The target, a GIY-YIG nuclease family protein from Pseudomonadota: MTSETPGPKRTDGWVYVLSNPAWPGYVKVGSSLDARDRLRSYQTSSPFRDYTLECLVQVPDRRGFERSLHTALEGHRVGHTEWFRVHPQDVRNILNDMNKELP

The starting design, an 85-residue minibinder: NVREALLLLFSDMEDMDEEELEEFLKEMKELREKYPDGSFIKKYIEEVFEGENFSEEEIQKAVDLFLKFMQENPRFKKIYDELMQ

The predicted pose of the binder on its target:
């Protein structure tokens, strides 16, 4: 009965995939409550301002979906960072398959 | 190349929210207890880049740059001071 999130904490949101021309062949995978605000932050706060949004998916459980995508990409992960050695199209294909499984 | 990998790690670290920063500090303290001779930073770097096949010289350079990043970054300076005493 009791939610594990105290107060008005939300589980839904966005999972995003970013690339940066400084690191061709890599993508970063994250999640956010508000994709537009998060992307704005990457464009203004990061020392590497040239992020490109490759994929954006709205999901009911953003952290769970993010974890599933990380697991699907685990063989390509750079160390223990949130960056992966994959082409954006490969990630898009995986995302499309995962998104079809959502209610 | 180790410098490129470090920039990816620094990007992730700058994206941490307050909860993630607290978890990072907790994990670093646990590692410090396991390696009290001060090698815990090197162990962290080795674990973060497991599978990247960096040389010992590259790992040591990464440790130096990592510590400089934490010392010079306002969000990590407090954590750096607490860890390094």
């Amino acid at each position: 009965m009791t939610s594990e999130t105290p107060g008005p904490k939300r589980t839904d949101g966005w999972v995003y995939v970013l690339s940066n021309p400084a690191w061709p062949g890599y993508v970063k995978v994250g999640s956010s409550l508000d994709a537009r605000d998060r992307l704005r932050s990457y464009q203004t706060s990061s020392p590497f301002r040239d992020y490109t949004l490759e994929c954006l998916v709205q999901v009911p459980d953003r952290r769970g979906f993010e974890r599933s995508l990380h697991t699907a990409l685990e063989g390509h992960r750079v160390g223990h960072t949130e960056w992966f050695r994959v082409h954006p199209q490969d990630v898009r294909n995986i995302l499309n398959d995962m998104n079809k499984e959502l209610p | 190349n180790v410098r490129e990998a470090l920039l990816l790690l620094f990007s992730d670290m700058e994206d941490m929210d307050e909860e993630e920063l607290e978890e990072f500090l907790k994990e670093m303290k646990e590692l410090r207890e396991k390696y009290p001779d001060g090698s815990f930073i090197k162990k962290y770097i080795e674990e973060v880049f497991e599978g990247e096949n960096f040389s010992e010289e590259e790992i040591q350079k990464a440790v130096d740059l990592f510590l400089k990043f934490m010392q010079e970054n306002p969000r990590f300076k407090k954590i750096y001071d607490e860890l390094m005493q």

The site on the target combined an aromatic patch (W23, Y26, F48, Y51, W83), basic side chains (K28, R38, R85) and a loop running through V78, H80 and E82. The binder met it with helix 1, helix 3 and a loop. All structures and binding effects described here came from computation, not experiment. Each step edited the baseline, meaning the best binder up to that point.

## Step 1: L9N and V48N

In the binder, L9 of helix 1 rested against target T81, and V48 of helix 3 shared a backbone hydrogen bond with target H80. With asparagine at both positions, the direction of predicted binding was downward. No reliable pose emerged, and the baseline stood. Lost nonpolar surface at either position may have been responsible.

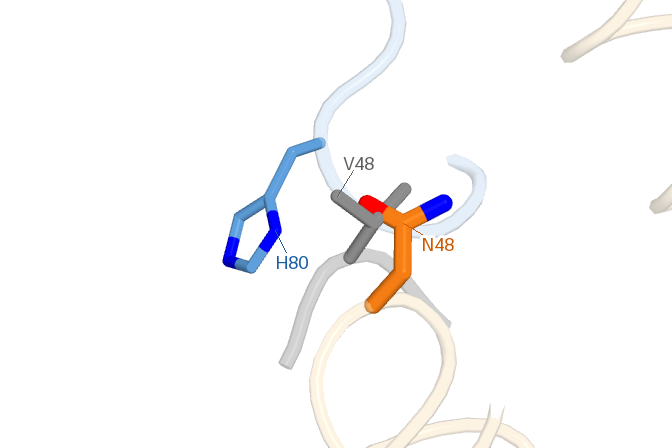
V48N beside target H80, with the old side chain gray, the new one orange and the target blue. Only one of the repeated predictions is pictured each time, with dashes for its possible hydrogen bonds; the text counts only contacts that most of the models share.

## Step 2: E4A, L7I, E47L and V48A

On helix 1, E4 lay against target W23 and Y26, and L7 against W23 and F48. The backbones of binder E47 and V48 bonded to target H80. Owing to these edits, the modelled complex weakened greatly, and they were dropped. The binder could not be placed with confidence, though poorer coverage of the aromatic patch was one possible cause.

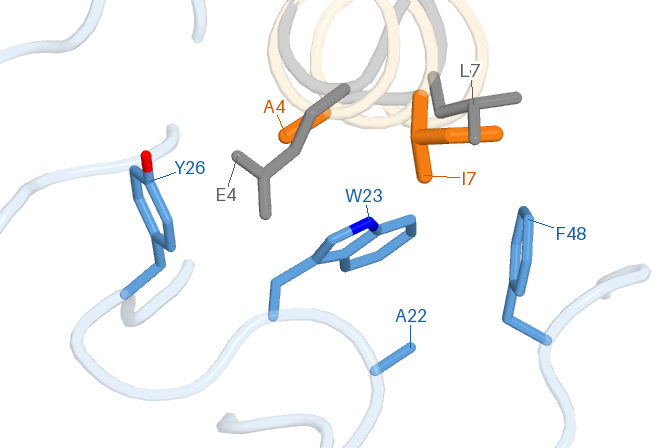
L7I and E4A, laid onto the earlier pose, near target W23, Y26 and F48.

## Step 3: E14D and V48M

E14 on helix 1 touched target P47, while V48 held target H80 through the backbone alone. The computed call on this pair was better, and both edits entered the baseline. M48 kept the hydrogen bond and also lay against H80, whereas D14 had no steady partner. Methionine's longer reach plausibly supplied the gain, although it was not tested alone.

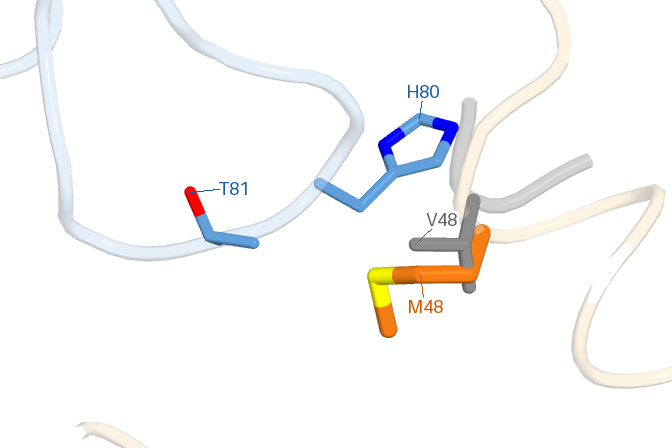
V48M with target H80 and T81.

## Step 4: L8Y

L8 on helix 1 nestled among target W23, Y26, V78 and W83, its backbone hydrogen-bonded to W83. Tyrosine sent predicted binding steeply downward, so leucine stayed. No dependable pose was found. The larger, hydroxyl-bearing ring probably fitted this nonpolar pocket poorly.

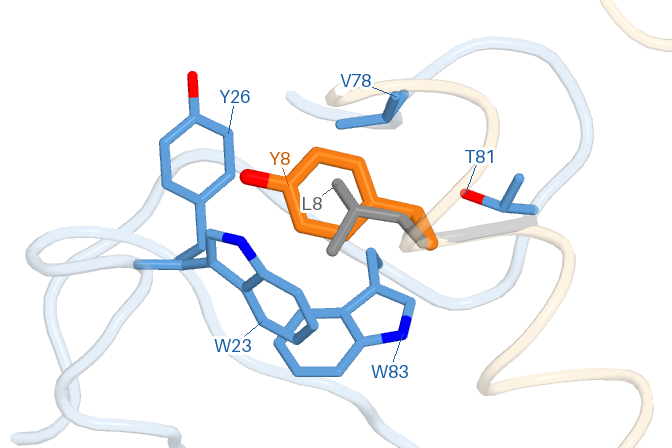
L8Y among target W23, Y26, V78 and W83.

## Step 5: L8Q

The same leucine, in its largely aromatic pocket, became glutamine. Owing to this edit, the complex was predicted to weaken sharply, and it was discarded. The pose was again uncertain. Since a flexible amide fared as a bulky phenol had, the pocket seemed to need hydrophobicity as well as a suitable size.

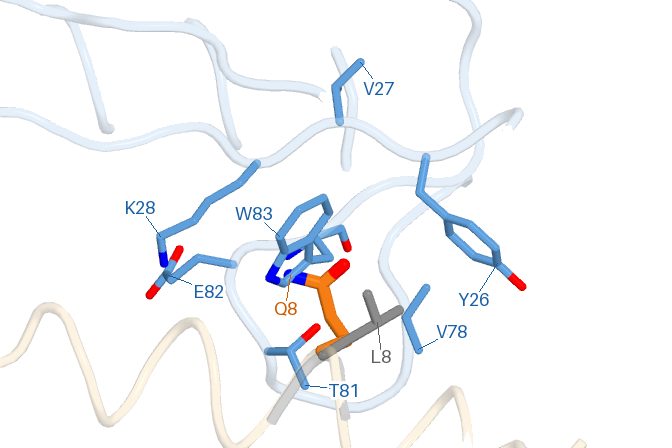
L8Q, laid onto the earlier pose, near target Y26, K28, V78 and W83.

## Step 6: L8Y, L9E, D15N and E52Y

L8 filled its pocket and L9 touched target T81. D15, also on helix 1, formed salt bridges with target K28 and R38 and hydrogen-bonded to Y42. The binder's loop residue E52 engaged target V78, G79 and, through a salt bridge, R85. The predicted call was far worse, leaving the baseline unchanged. No trustworthy pose remained. L8Y had been very costly alone, so the price of the charge changes could not be read separately.

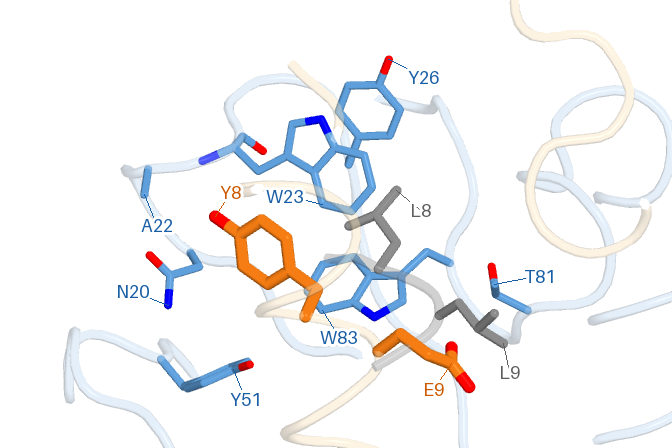
L8Y and L9E with target W23, Y26, T81 and W83.

## Step 7: I41V

I41 on helix 3 had no lasting contact with the target. Shortening it to valine moved predicted binding in neither direction to any clear degree, and isoleucine was retained. V41 was likewise out of contact, which probably explained why losing a methylene group mattered little.

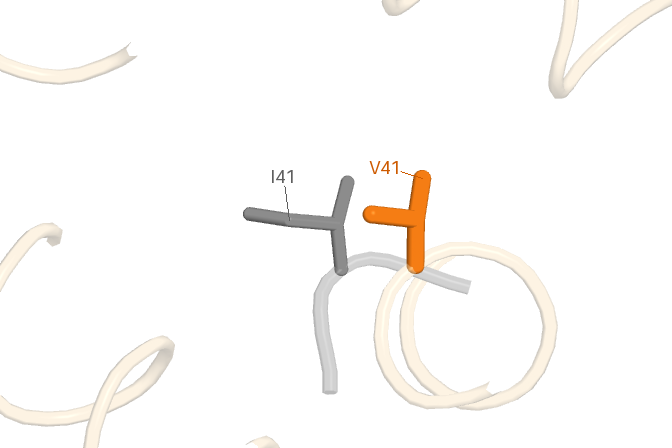
I41V, with no target residue near enough to draw.

## Step 8: E4P, L7M, E33K and M48N

E4 hydrogen-bonded to target Y26, L7 touched target W23, and M48 held target H80; E33 on helix 2 had no steady partner. Owing to these edits together, the computed complex weakened severely, and none was carried forward. With no convincing pose, the cause stayed open. Proline could not supply E4's side-chain hydrogen bond, and asparagine lacked methionine's nonpolar reach, so either might have contributed.

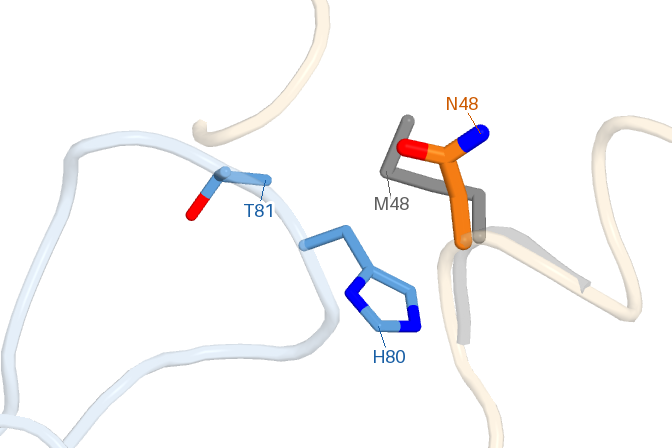
M48N, laid onto the earlier pose, beside target H80 and T81.

## Step 9: L7M

L7, which leaned on target W23, was now changed alone. The predicted call was better, and M7 joined the baseline. It touched both W23 and F48 of the target, suggesting that a flexible chain with a polarizable sulfur spanned these rings better than leucine. The loss in step 8 therefore probably depended on the accompanying edits.

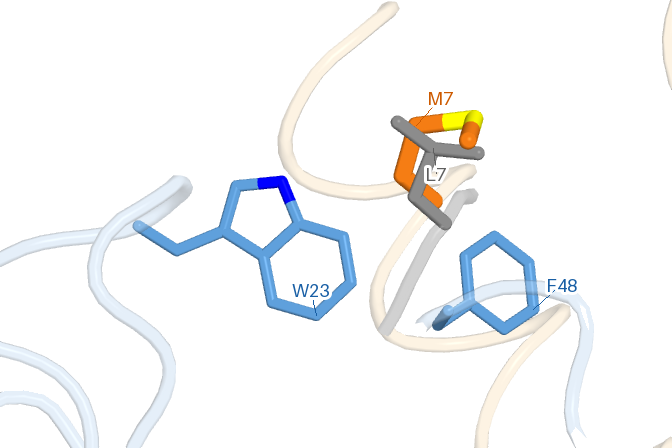
L7M with target W23 and F48.

## Step 10: N1S, A5P, L21M and S39G

A5 on helix 1 grazed target V78. N1 and S39 in loops, and L21 on helix 2, made no stable target contact. The direction of predicted binding was upward, and all four edits were kept. P5 brushed target V78 and R85, while the others stayed out of contact. These faint contacts did not explain the gain.

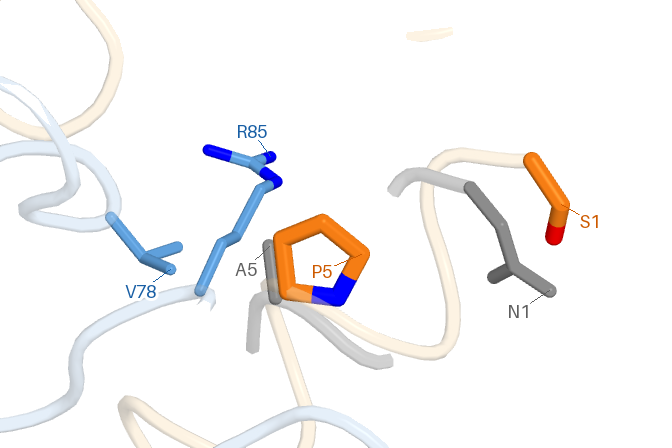
A5P and N1S, shown with target V78 and R85.

## Step 11: D14A, P36G and F66L

In this baseline, D14 hydrogen-bonded to target S46 and lay against P47. Binder P36, in a loop, and F66, on helix 4, had no regular target partners. Owing to these edits, the modelled complex strengthened, and the variant became the baseline.

A14 only skimmed target P47, but other contacts shifted. Binder P5 settled against target V78. Binder D15 gained packing with target K28 and a backbone hydrogen bond to R38, while losing its salt bridge to R38 and hydrogen bond to Y42. Helix 1 may have seated differently, though no single edit could be credited.

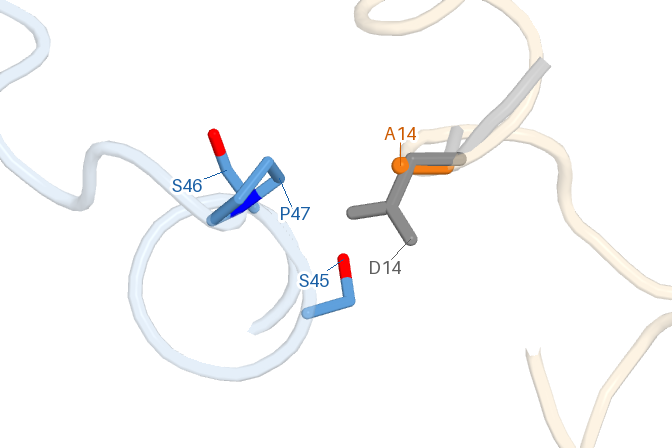
D14A beside target S45, S46 and P47.

## Step 12: P5A, M7L, A14E and M48L

Three helix 1 positions reverted to their starting residues, and M48 became leucine. P5 had touched target V78, M7 target W23 and F48, and M48 target H80, while A14 grazed target P47. The computed call was far worse, and the baseline held. No secure pose was obtained. Removing both methionines may have cost their fit against the target's rings, but the other edits could have shared the blame.

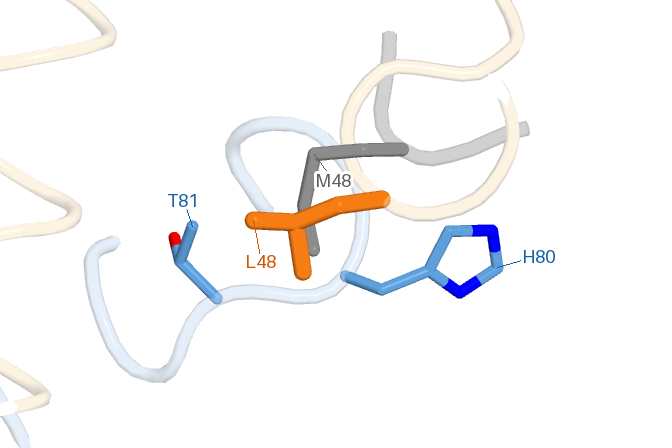
M48L with target H80 and T81.

## Step 13: E4D and E19D

E4 lay against target Y26 and hydrogen-bonded to it, and E19 on helix 2 lightly touched target R63. Shortening both sent predicted binding sharply downward, and neither edit was kept. D4 only brushed target W23 and Y26, D19 had no steady contact, and binder D15 lost its packing against target K28. Charge was conserved, so reach seemed to matter, most plausibly at position 4.

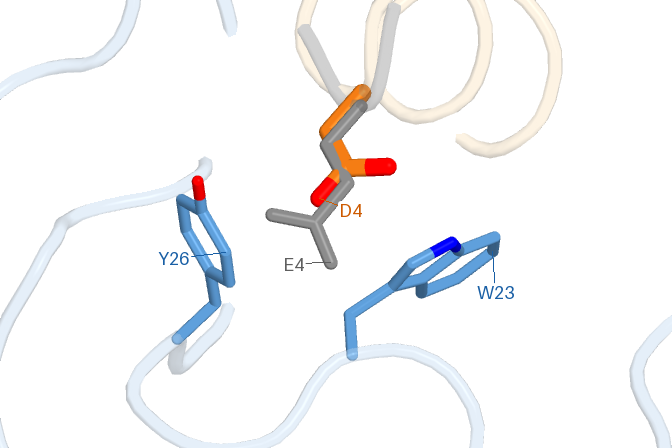
E4D near target W23 and Y26.

## Step 14: L9M, E19N and E20P

L9 and E19 made glancing contact with target T81 and R63, respectively, and E20 on helix 2 formed a salt bridge with target R38. Owing to these edits, the complex was expected to weaken greatly, and they were set aside. The binder's placement became uncertain. Losing acidic groups near arginines was a plausible cause, as was a proline disturbing helix 2.

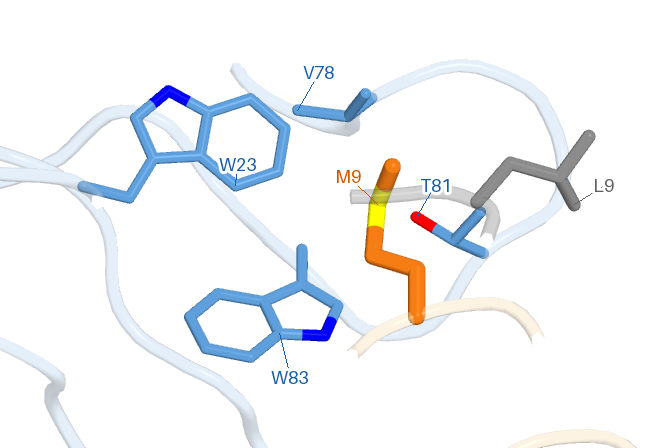
L9M with target W23, V78, T81 and W83.

## Step 15: E4Q

E4, the hydrogen-bond partner of target Y26, became an amide of similar length. The predicted call was far worse, so glutamate remained. Q4 rested on target W23 and no longer bonded to Y26. A carboxylate was probably the better acceptor for the tyrosine hydroxyl, and its charge may also have suited the basic site.

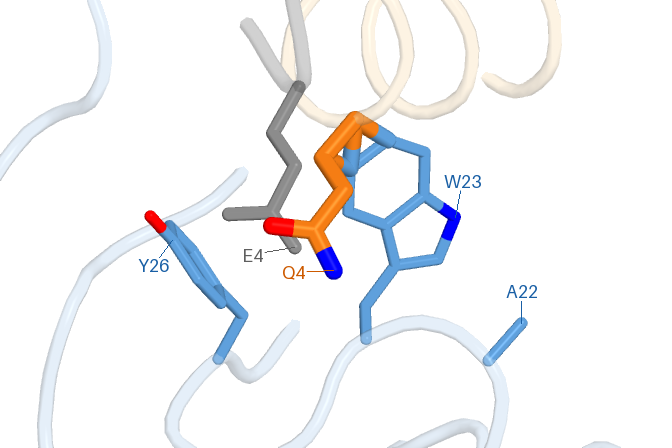
E4Q beside target A22, W23 and Y26.

## Step 16: A14V, D15S and E47D

A14 skimmed target P47. D15 formed a salt bridge with target K28, touched Y42, and hydrogen-bonded to Y51 and, by its backbone, R38. Binder E47 bonded through its backbone to target H80. The direction of predicted binding was steeply downward, and the edits were not adopted.

V14 gained contact with target S46, P47 and F48, but S15 kept only target R38 and Y42 as partners, and D47 scarcely reached target H80. The added nonpolar contact apparently failed to repay the lost polar bonds.

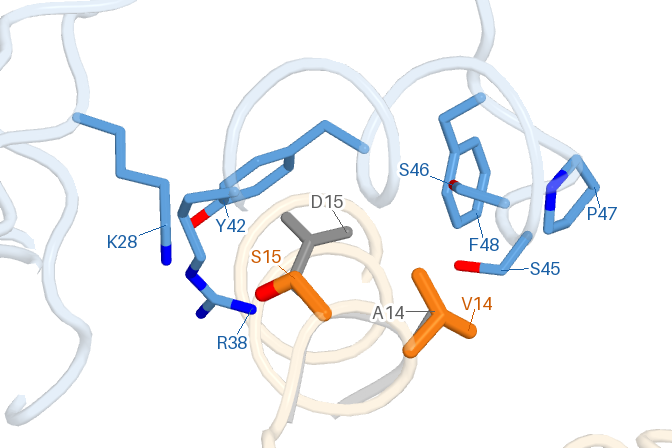
D15S and A14V with target K28, R38, Y42, S46, P47 and F48.

## The resulting design

The best design was the baseline set in step 11, predicted to bind far better than the start and modelled with a confident interface. It carried N1S, A5P, L7M, E14A (by way of aspartate), L21M, P36G, S39G, V48M and F66L.

Its sequence: SVREPLMLLFSDMADMDEEEMEEFLKEMKELREKYGDGGFIKKYIEEMFEGENFSEEEIQKAVDLLLKFMQENPRFKKIYDELMQ

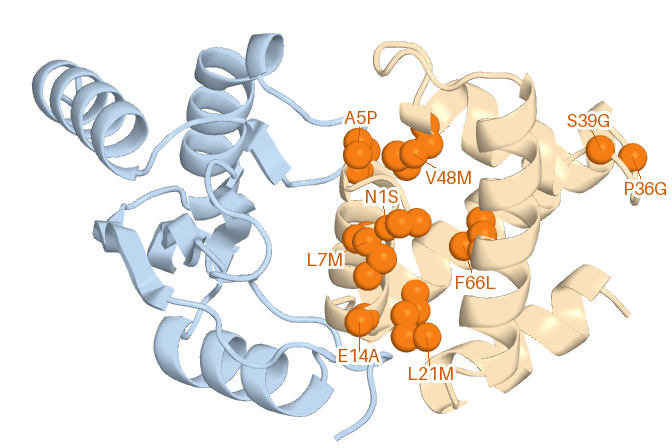
The whole final complex, with the target pale blue, the binder pale orange and side chains that differ from the start as orange spheres.

## What the target wanted

The predictions favored a helix 1 that presented nonpolar side chains to the aromatic patch: leucine at position 8 among target W23, Y26, V78 and W83, and methionine at 7 across target W23 and F48. They also favored glutamate at 4, bonded to target Y26. Single edits supported each of these preferences.

Other preferences rested on grouped edits or on contacts alone. Acidic binder residues faced basic ones, with D12 and D15 at target K28, E20 at target R38, and E52 at target R85. Binder S11 hydrogen-bonded to target Y51, and P5 touched target V78. The backbones of binder E47 and M48 held target H80, with methionine adding side-chain contact.

The predictions argued most clearly against tyrosine or glutamine at position 8 and glutamine at 4. More tentatively, they discouraged shortening E4 or E47, removing the interface carboxylates, or replacing M48 with asparagine or leucine.